The starting design is a 66-residue minibinder that sits with one edge of its sheet against the catalytic domain of a dual specificity phosphatase from Planctomycetia. The structures and binding effects described here are all inferred by computation, and none has been measured.

The target sequence is: MQEIEVGQLWVGHAMDTRDPHSLFDLGIRAVVDLAYEEPPTPLPRQLIYCRFPILDGAGNDAIVLQLALQTIVDLLRSGHRTLVACSAGMSRSPTLTAFALATFRGETPEAVLQRIAASRALEVKGPLWNEVAALFSKIR

The starting binder is: MKDVEVKRIFLEGGKVLIYIFIDDTILVFYFKSLKEAEEGLQKILEGIRKKYPNDDINITFEFEYQ

Backbone model:
Amino acid sequence: MQEIEVGQLWVGHAMDTRDPHSLFDLGIRAVVDLAYEEPPTPLPRQLIYCRFPILDGAGNDAIVLQLALQTIVDLLRSGHRTLVACSAGMSRSPTLTAFALATFRGETPEAVLQRIAASRALEVKGPLWNEVAALFSKIR
Amino acid sequence: MKDVEVKRIFLEGGKVLIYIFIDDTILVFYFKSLKEAEEGLQKILEGIRKKYPNDDINITFEFEYQ
Repeated sequence: MQEIEVGQLWVGHAMDTRDPHSLFDLGIRAVVDLAYEEPPTPLPRQLIYCRFPILDGAGNDAIVLQLALQTIVDLLRSGHRTLVACSAGMSRSPTLTAFALATFRGETPEAVLQRIAASRALEVKGPLWNEVAALFSKIR
Repeated sequence: MKDVEVKRIFLEGGKVLIYIFIDDTILVFYFKSLKEAEEGLQKILEGIRKKYPNDDINITFEFEYQ
């Protein structure tokens, strides 16, 4: 997993959610799991676990995308150290993180995506990006 | 025919960001130098040609300075 917002947010993949030792070592308090195709991860009861089953592409329910995005923003604003993960960590978690950090910091989502790309190669699905972008103005 | 758009963004300090648009996917790569970017891009394009061996691959190039 890669730290994208210093001391506040990491982007990762499904195997990162299955390693509670590493999560505790980093002081991570919340896990946002975006992987539709991955089973829910049994995490220790001390961690906040939010699962939003998101498809890597078009066809997601707008309310699921909106709840996922707003949850990440709210966790950041509350100071919770948060992992945002999907299956491979290359599309869904970078996309949701880009828009969440754009909201939290007042940046463009594209500028955030460029920062994420400096830490990991990305394979962003354009239809997913566009569906989340359509909700961006609704996120507070 | 498979259309592949390559956009190179030349960043400060000789760093390079490469966007590759293929089908509905946007590949994003970051390289610390022009040399690594040139070498990396050739490997990426070779991988694309191997993935689509029965397609004619049409590659277009764009660039931008930041």

The binder's third strand pairs with a short target strand. Backbone hydrogen bonds join binder Val28 to target Leu122, binder Ile26 to target Val124 and, in the adjoining loop, binder Asp24 to target Gly126. Beside this seam lies a target helix, whose Gln114, Ala117 and Ala118 meet the binder's Leu17, Val28 and Tyr30, respectively. Every substitution that follows is in the binder, and each candidate is built from the best design so far and compared with it.

We begin with valine in place of Ile26, which is computed to be strongly unfavorable. Isoleucine sits in the middle of the seam, bonded through its backbone to the target's Val124. Valine has the same backbone and suits a strand well, yet the calculation finds no reliable bound arrangement. Perhaps isoleucine's extra carbon helps seat the strand, though its contacts don't establish that.

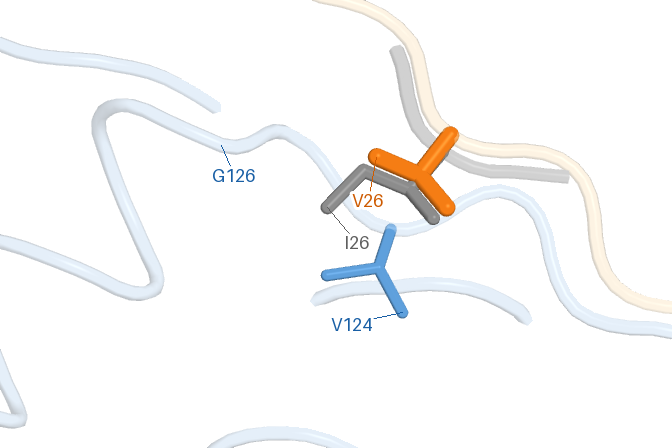
Valine in place of Ile26, laid onto the earlier pose near target Val124 and Gly126, with the old side chain gray, the new one orange and target residues blue. Only one of the repeated predictions is pictured each time, with dashes for its possible hydrogen bonds; some don't hold up in repeat predictions, and the text doesn't count them.

The next candidate has tryptophan in place of Ile26 and arginine in place of Tyr30, and it is heavily disfavored by the calculation. The complex can no longer be modelled with confidence. Tryptophan may be too bulky beside the target's Val124, while arginine brings a charge where a ring rested against the target's nonpolar Ala118. Either could be responsible.

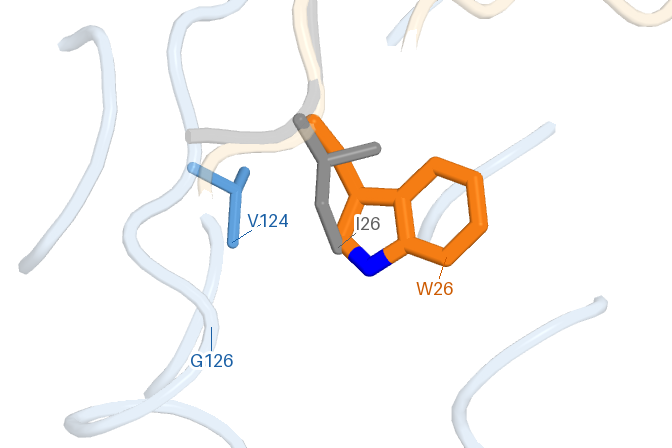
Tryptophan in place of Ile26, with target Val124 and Gly126.

Now take phenylalanine in place of Ile26, alanine in place of Val28 and methionine in place of Gln66. Together they are expected to reduce affinity sharply, and the binder's placement becomes uncertain. Val28 nestled against the target's Ala117 and Leu122, so alanine might leave a gap there, just as position 26 takes on a rigid ring. The terminal Gln66 only grazed the target's Gln114.

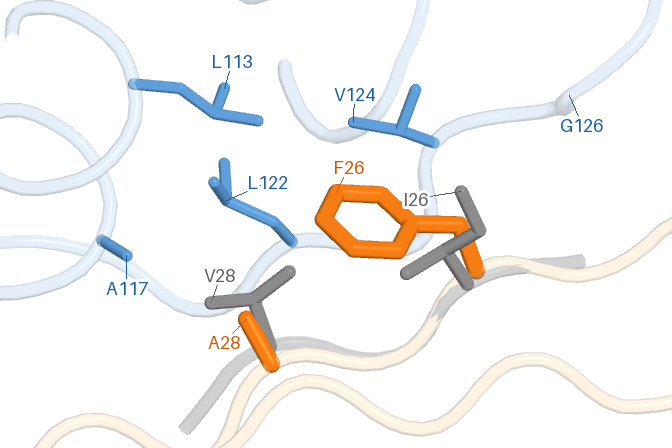
Phenylalanine in place of Ile26 and alanine in place of Val28, with target Leu113, Ala117, Leu122, Val124 and Gly126.

Histidine in place of Thr25, valine in place of Ile26 and methionine in place of Gln66 are computed to be very unfavorable as a set. Thr25 lay against the target's Glu123 and hydrogen-bonded to its Lys125, and no dependable model shows what histidine would do instead. Valine at 26 was already costly alone, so we learn little about its companions.

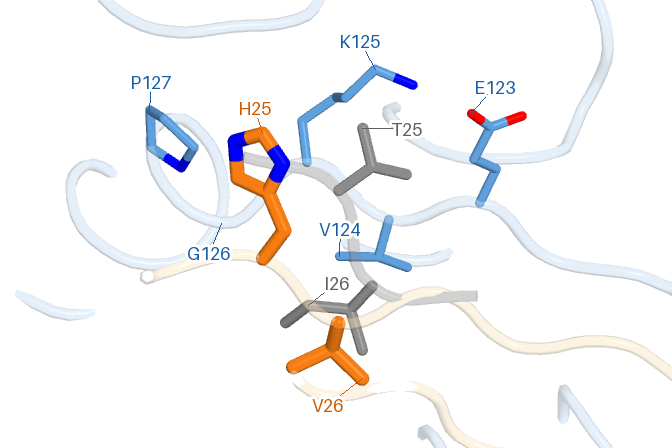
Histidine in place of Thr25 and valine in place of Ile26, with the target stretch from Glu123 to Pro127.

With arginine in place of Gly47 and tyrosine in place of Phe63, the candidate is favored by the calculation, and both substitutions are carried forward. Neither position, in the binder's helix and fourth strand respectively, keeps steady contact with the target before or after. Elsewhere, the binder's Asp24 gains a salt bridge to the target's Lys125. Arginine suits a helix better than glycine and might steady the fold, but the contacts don't show which substitution matters or how.

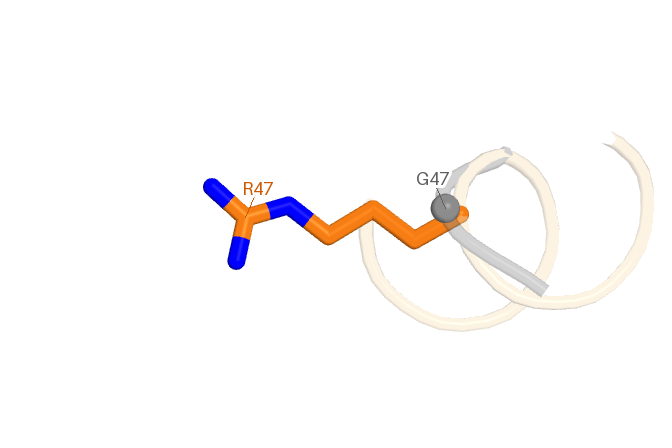
Arginine in place of Gly47, with no target residue close enough to be drawn.

Methionine in place of Leu27 is computed to be about neutral and is not kept. Both side chains lie against the target's Glu123, suggesting that either flexible or branched hydrocarbon can serve here. The binder's Tyr19 also picks up a hydrogen bond to the target's Gln114, without a net predicted benefit.

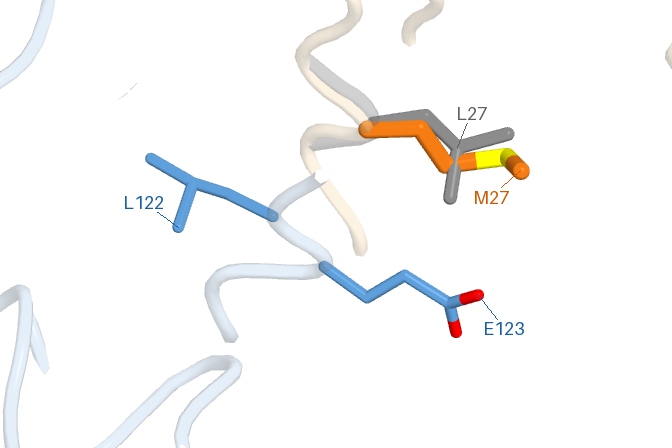
Methionine in place of Leu27, with target Leu122 and Glu123.

Next come methionine in place of Val28 and serine in place of Gln66, a pair strongly disfavored by the calculation. No convincing docked structure emerges. The compact valine fitted against the target's Ala117 and Leu122, and a longer chain could disturb the backbone pairing there. Serine shortens a residue that hardly reached the target, so I suspect position 28, although it is not isolated.

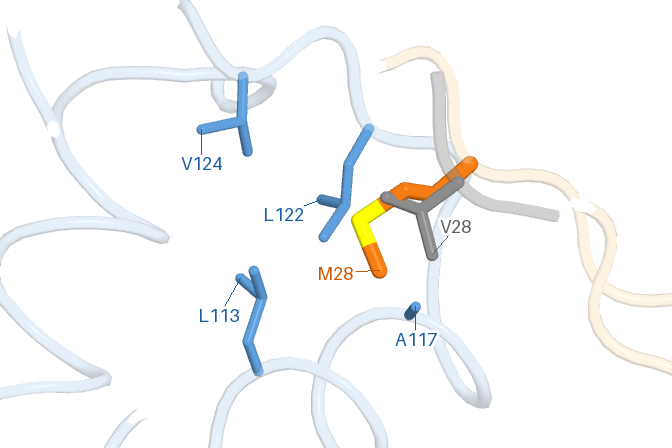
Methionine in place of Val28, with target Leu113, Ala117, Leu122 and Val124.

Consider leucine in place of Tyr19, isoleucine in place of Asp24 and phenylalanine in place of Tyr30. This candidate is expected to reduce affinity greatly, and its binding mode is unresolved. Each substitution removes a polar group. Isoleucine cannot supply Asp24's salt bridge to the target's Lys125 and may fit poorly beside its Pro127. The tyrosines had brushed the target's Glu110 and Gln114, in the case of Tyr19, and covered its Ala118, in the case of Tyr30.

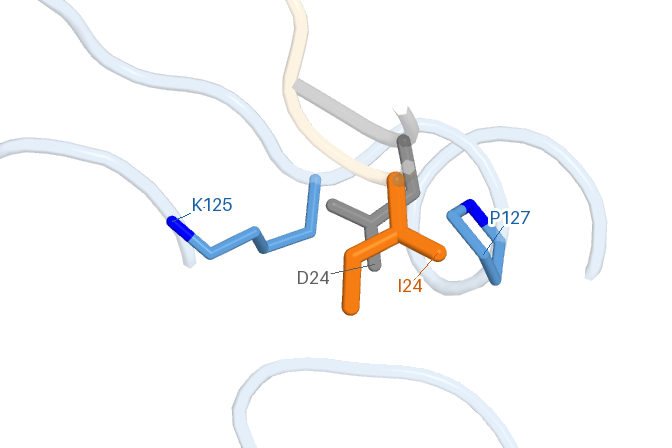
Isoleucine in place of Asp24, with target Lys125 and Pro127.

Lysine in place of Leu17, together with isoleucine in place of Phe29, is computed to be highly unfavorable. Leu17 leaned on the target's Gln114 and Phe29 on its Ala121, and the calculation now cannot settle on a position for the binder. A charge beside the largely nonpolar helix face could be the trouble, as could losing the ring at 29.

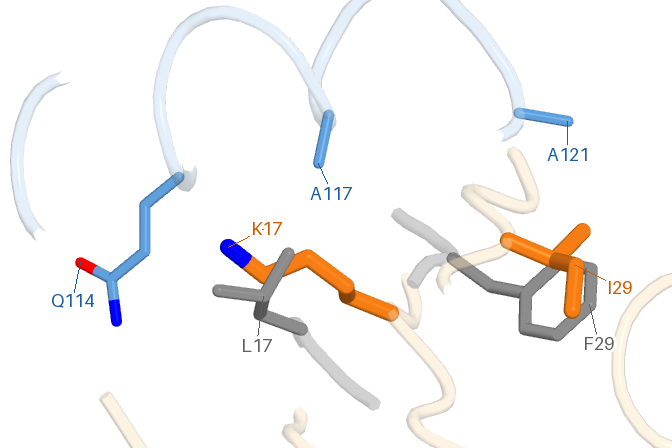
Lysine in place of Leu17 and isoleucine in place of Phe29, with target Gln114, Ala117 and Ala121.

Phenylalanine in place of Leu17 is expected to enhance affinity substantially, and this candidate becomes the best design so far. From the binder's second strand, leucine reached only the target's Gln114, whereas the ring also spreads over Ala117 and Ala118. Alanines leave a shallow, nonpolar patch on a helix, which a broad, flat side chain can plausibly cover better. The hydrogen bond from binder Tyr19 to target Gln114 appears here too.

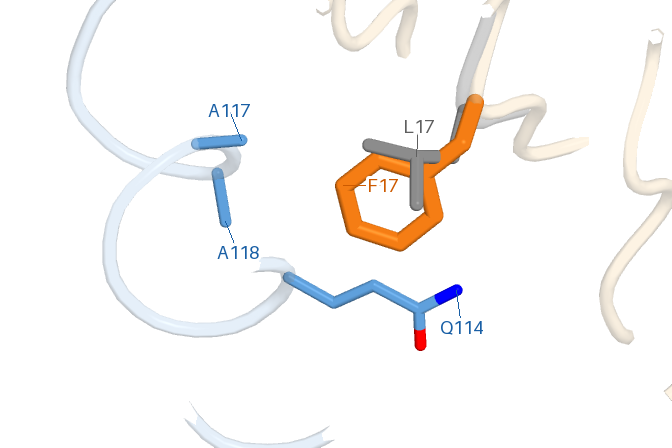
Phenylalanine in place of Leu17, with target Gln114, Ala117 and Ala118.

We turn to valine in place of Ile9, histidine in place of Leu11 and tyrosine in place of Phe29. The combination is computed to be favorable, and all three are retained. In the binder's first strand, histidine hydrogen-bonds to the target's Gln114, where leucine had no lasting contact, and valine skims that glutamine as isoleucine did. Tyrosine keeps a ring against the target's Ala121, and the binder's Ile26 now also meets target Gly126. The new hydrogen bond is an appealing explanation, but the credit belongs to the group.

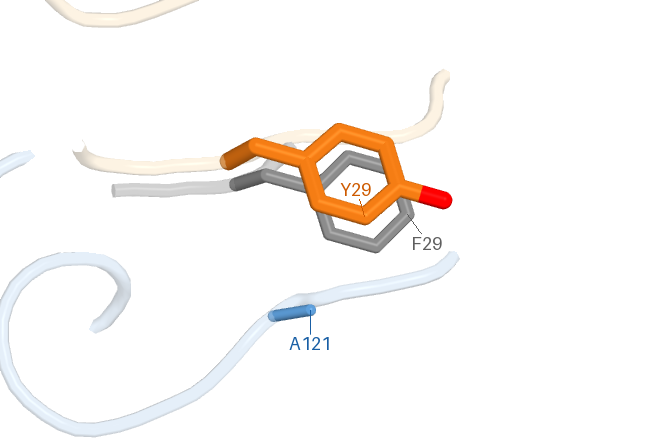
Tyrosine in place of Phe29, with target Ala121.

The calculation disfavors phenylalanine in place of Tyr19. The ring still touches the target's Gln114, but without the hydroxyl the hydrogen bond is gone. That suggests the glutamine's amide is better served by a polar partner at this position, so tyrosine stays.

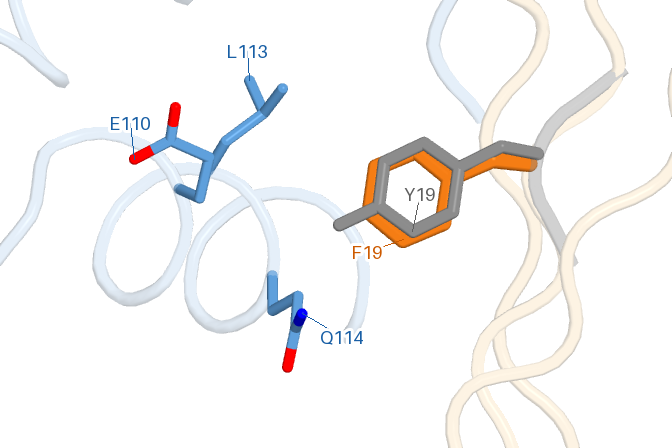
Phenylalanine in place of Tyr19, with target Glu110, Leu113 and Gln114.

Leucine in place of Phe17, a return to the starting residue, is expected to reduce affinity by a large margin. Contact shrinks back to the target's Gln114, and this position no longer reaches Ala117 or Ala118. Having seen the exchange in both directions, we have good reason to infer that covering those alanines matters.

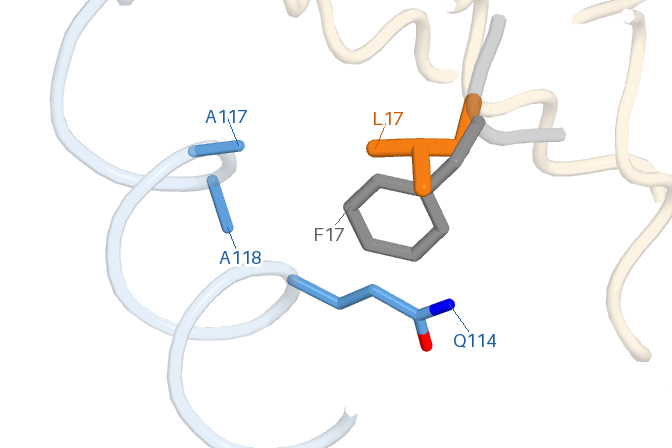
Leucine in place of Phe17, with target Gln114, Ala117 and Ala118.

Lysine in place of Glu12 and serine in place of Pro53 are expected to leave affinity essentially unchanged, and neither is adopted. These positions, in the binder's first strand and a loop, stay clear of steady target contact with either residue. That probably explains why even a charge reversal passes unnoticed.

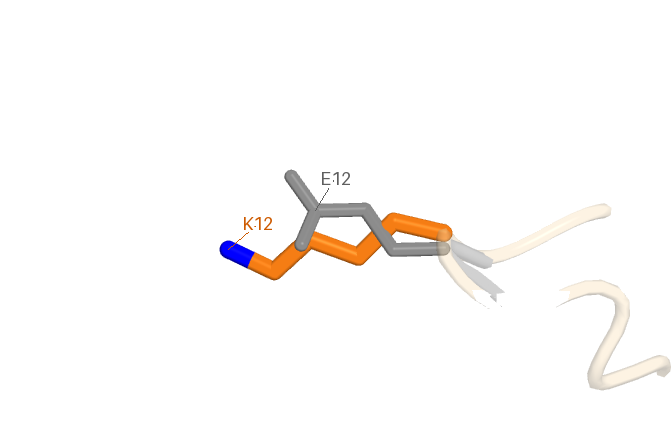
Lysine in place of Glu12, with no target residue near enough to be drawn.

Another candidate combines leucine in place of Tyr19, tyrosine in place of Thr25 and glutamate in place of Lys51. It is strongly disfavored by the calculation, which yields no trustworthy complex. Leucine cannot make Tyr19's hydrogen bond to the target's Gln114, and a large ring may not fit where threonine engaged the target's Glu123 and Lys125. Lys51, in the binder's helix, had no regular target contact, and its share is unknown.

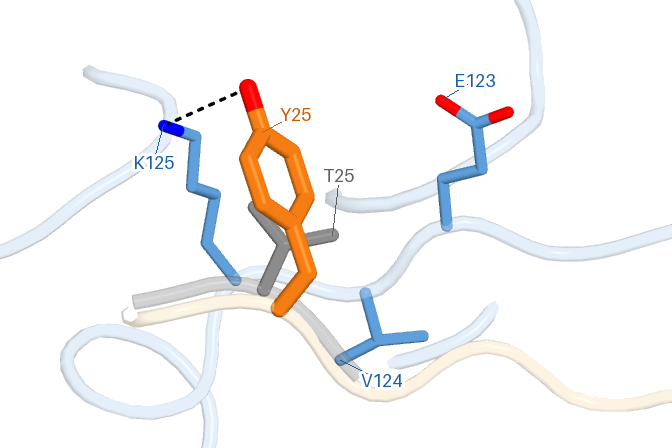
Tyrosine in place of Thr25, with target Glu123, Val124 and Lys125.

For leucine in place of Phe17, arginine in place of Asp24 and phenylalanine in place of Leu27, the computed effect is severely unfavorable. How the binder would sit is unclear. Giving up the ring over the target's alanines was costly by itself, and arginine puts a positive charge where aspartate paired with the target's Lys125, inviting repulsion. We cannot judge the new ring beside target Glu123 separately.

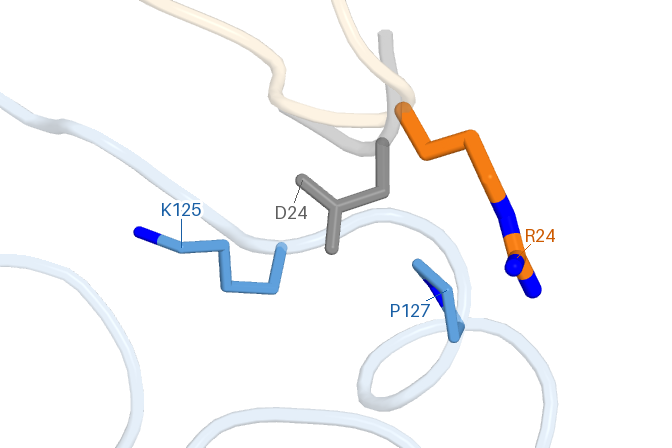
Arginine in place of Asp24, with target Lys125 and Pro127.

Glutamate in place of Ile26 is expected to reduce affinity steeply, with no well-defined bound structure. Isoleucine bonded through its backbone to the target's Val124 and rested against Gly126, and a carboxylate is likely ill-suited to those nonpolar surroundings. Charge cannot be the whole story, since valine alone and the candidates carrying aromatic rings here also fared badly. The position seems to need isoleucine's shape as well as its greasiness.

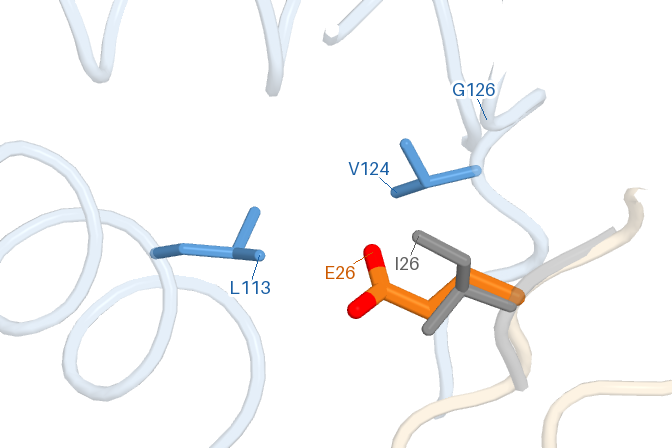
Glutamate in place of Ile26, laid onto the earlier pose, with target Leu113, Val124 and Gly126.

The best design overall therefore carries Val9, His11, Phe17, Tyr29, Arg47 and Tyr63. It is strongly favored over the start by the calculation, and its interface is predicted with confidence.

Its sequence is: MKDVEVKRVFHEGGKVFIYIFIDDTILVYYFKSLKEAEEGLQKILERIRKKYPNDDINITFEYEYQ

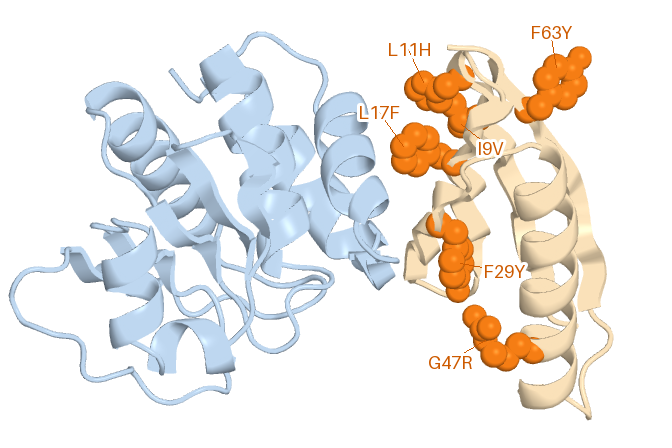
The whole final complex, with the target pale blue, the binder pale orange and the side chains that differ from the start as orange spheres.

So what does this target want? The predictions favor a binder strand paired along the target's Leu122 to Gly126, with isoleucine at binder position 26 and, on less direct evidence, a compact valine at 28. They favor a flat aromatic ring at 17 over the target's Ala117 and Ala118, and retain rings at 29 and 30 against its Ala121 and Ala118. The target's Gln114 takes hydrogen bonds from the binder's His11, Tyr19 and Gln66, with tyrosine's hydroxyl the best supported. Its Lys125 is met by a negative charge at binder position 24 and a small hydroxyl side chain at 25, while position 27 accepts leucine or methionine.

The predictions argue against shrinking or charging position 26, losing the ring at 17 and removing the hydroxyl at 19. More tentatively, because these substitutions came only in combinations, they caution against rings at 25 or 26, resizing 28, charges at 17 or 30, and giving up the aspartate at 24.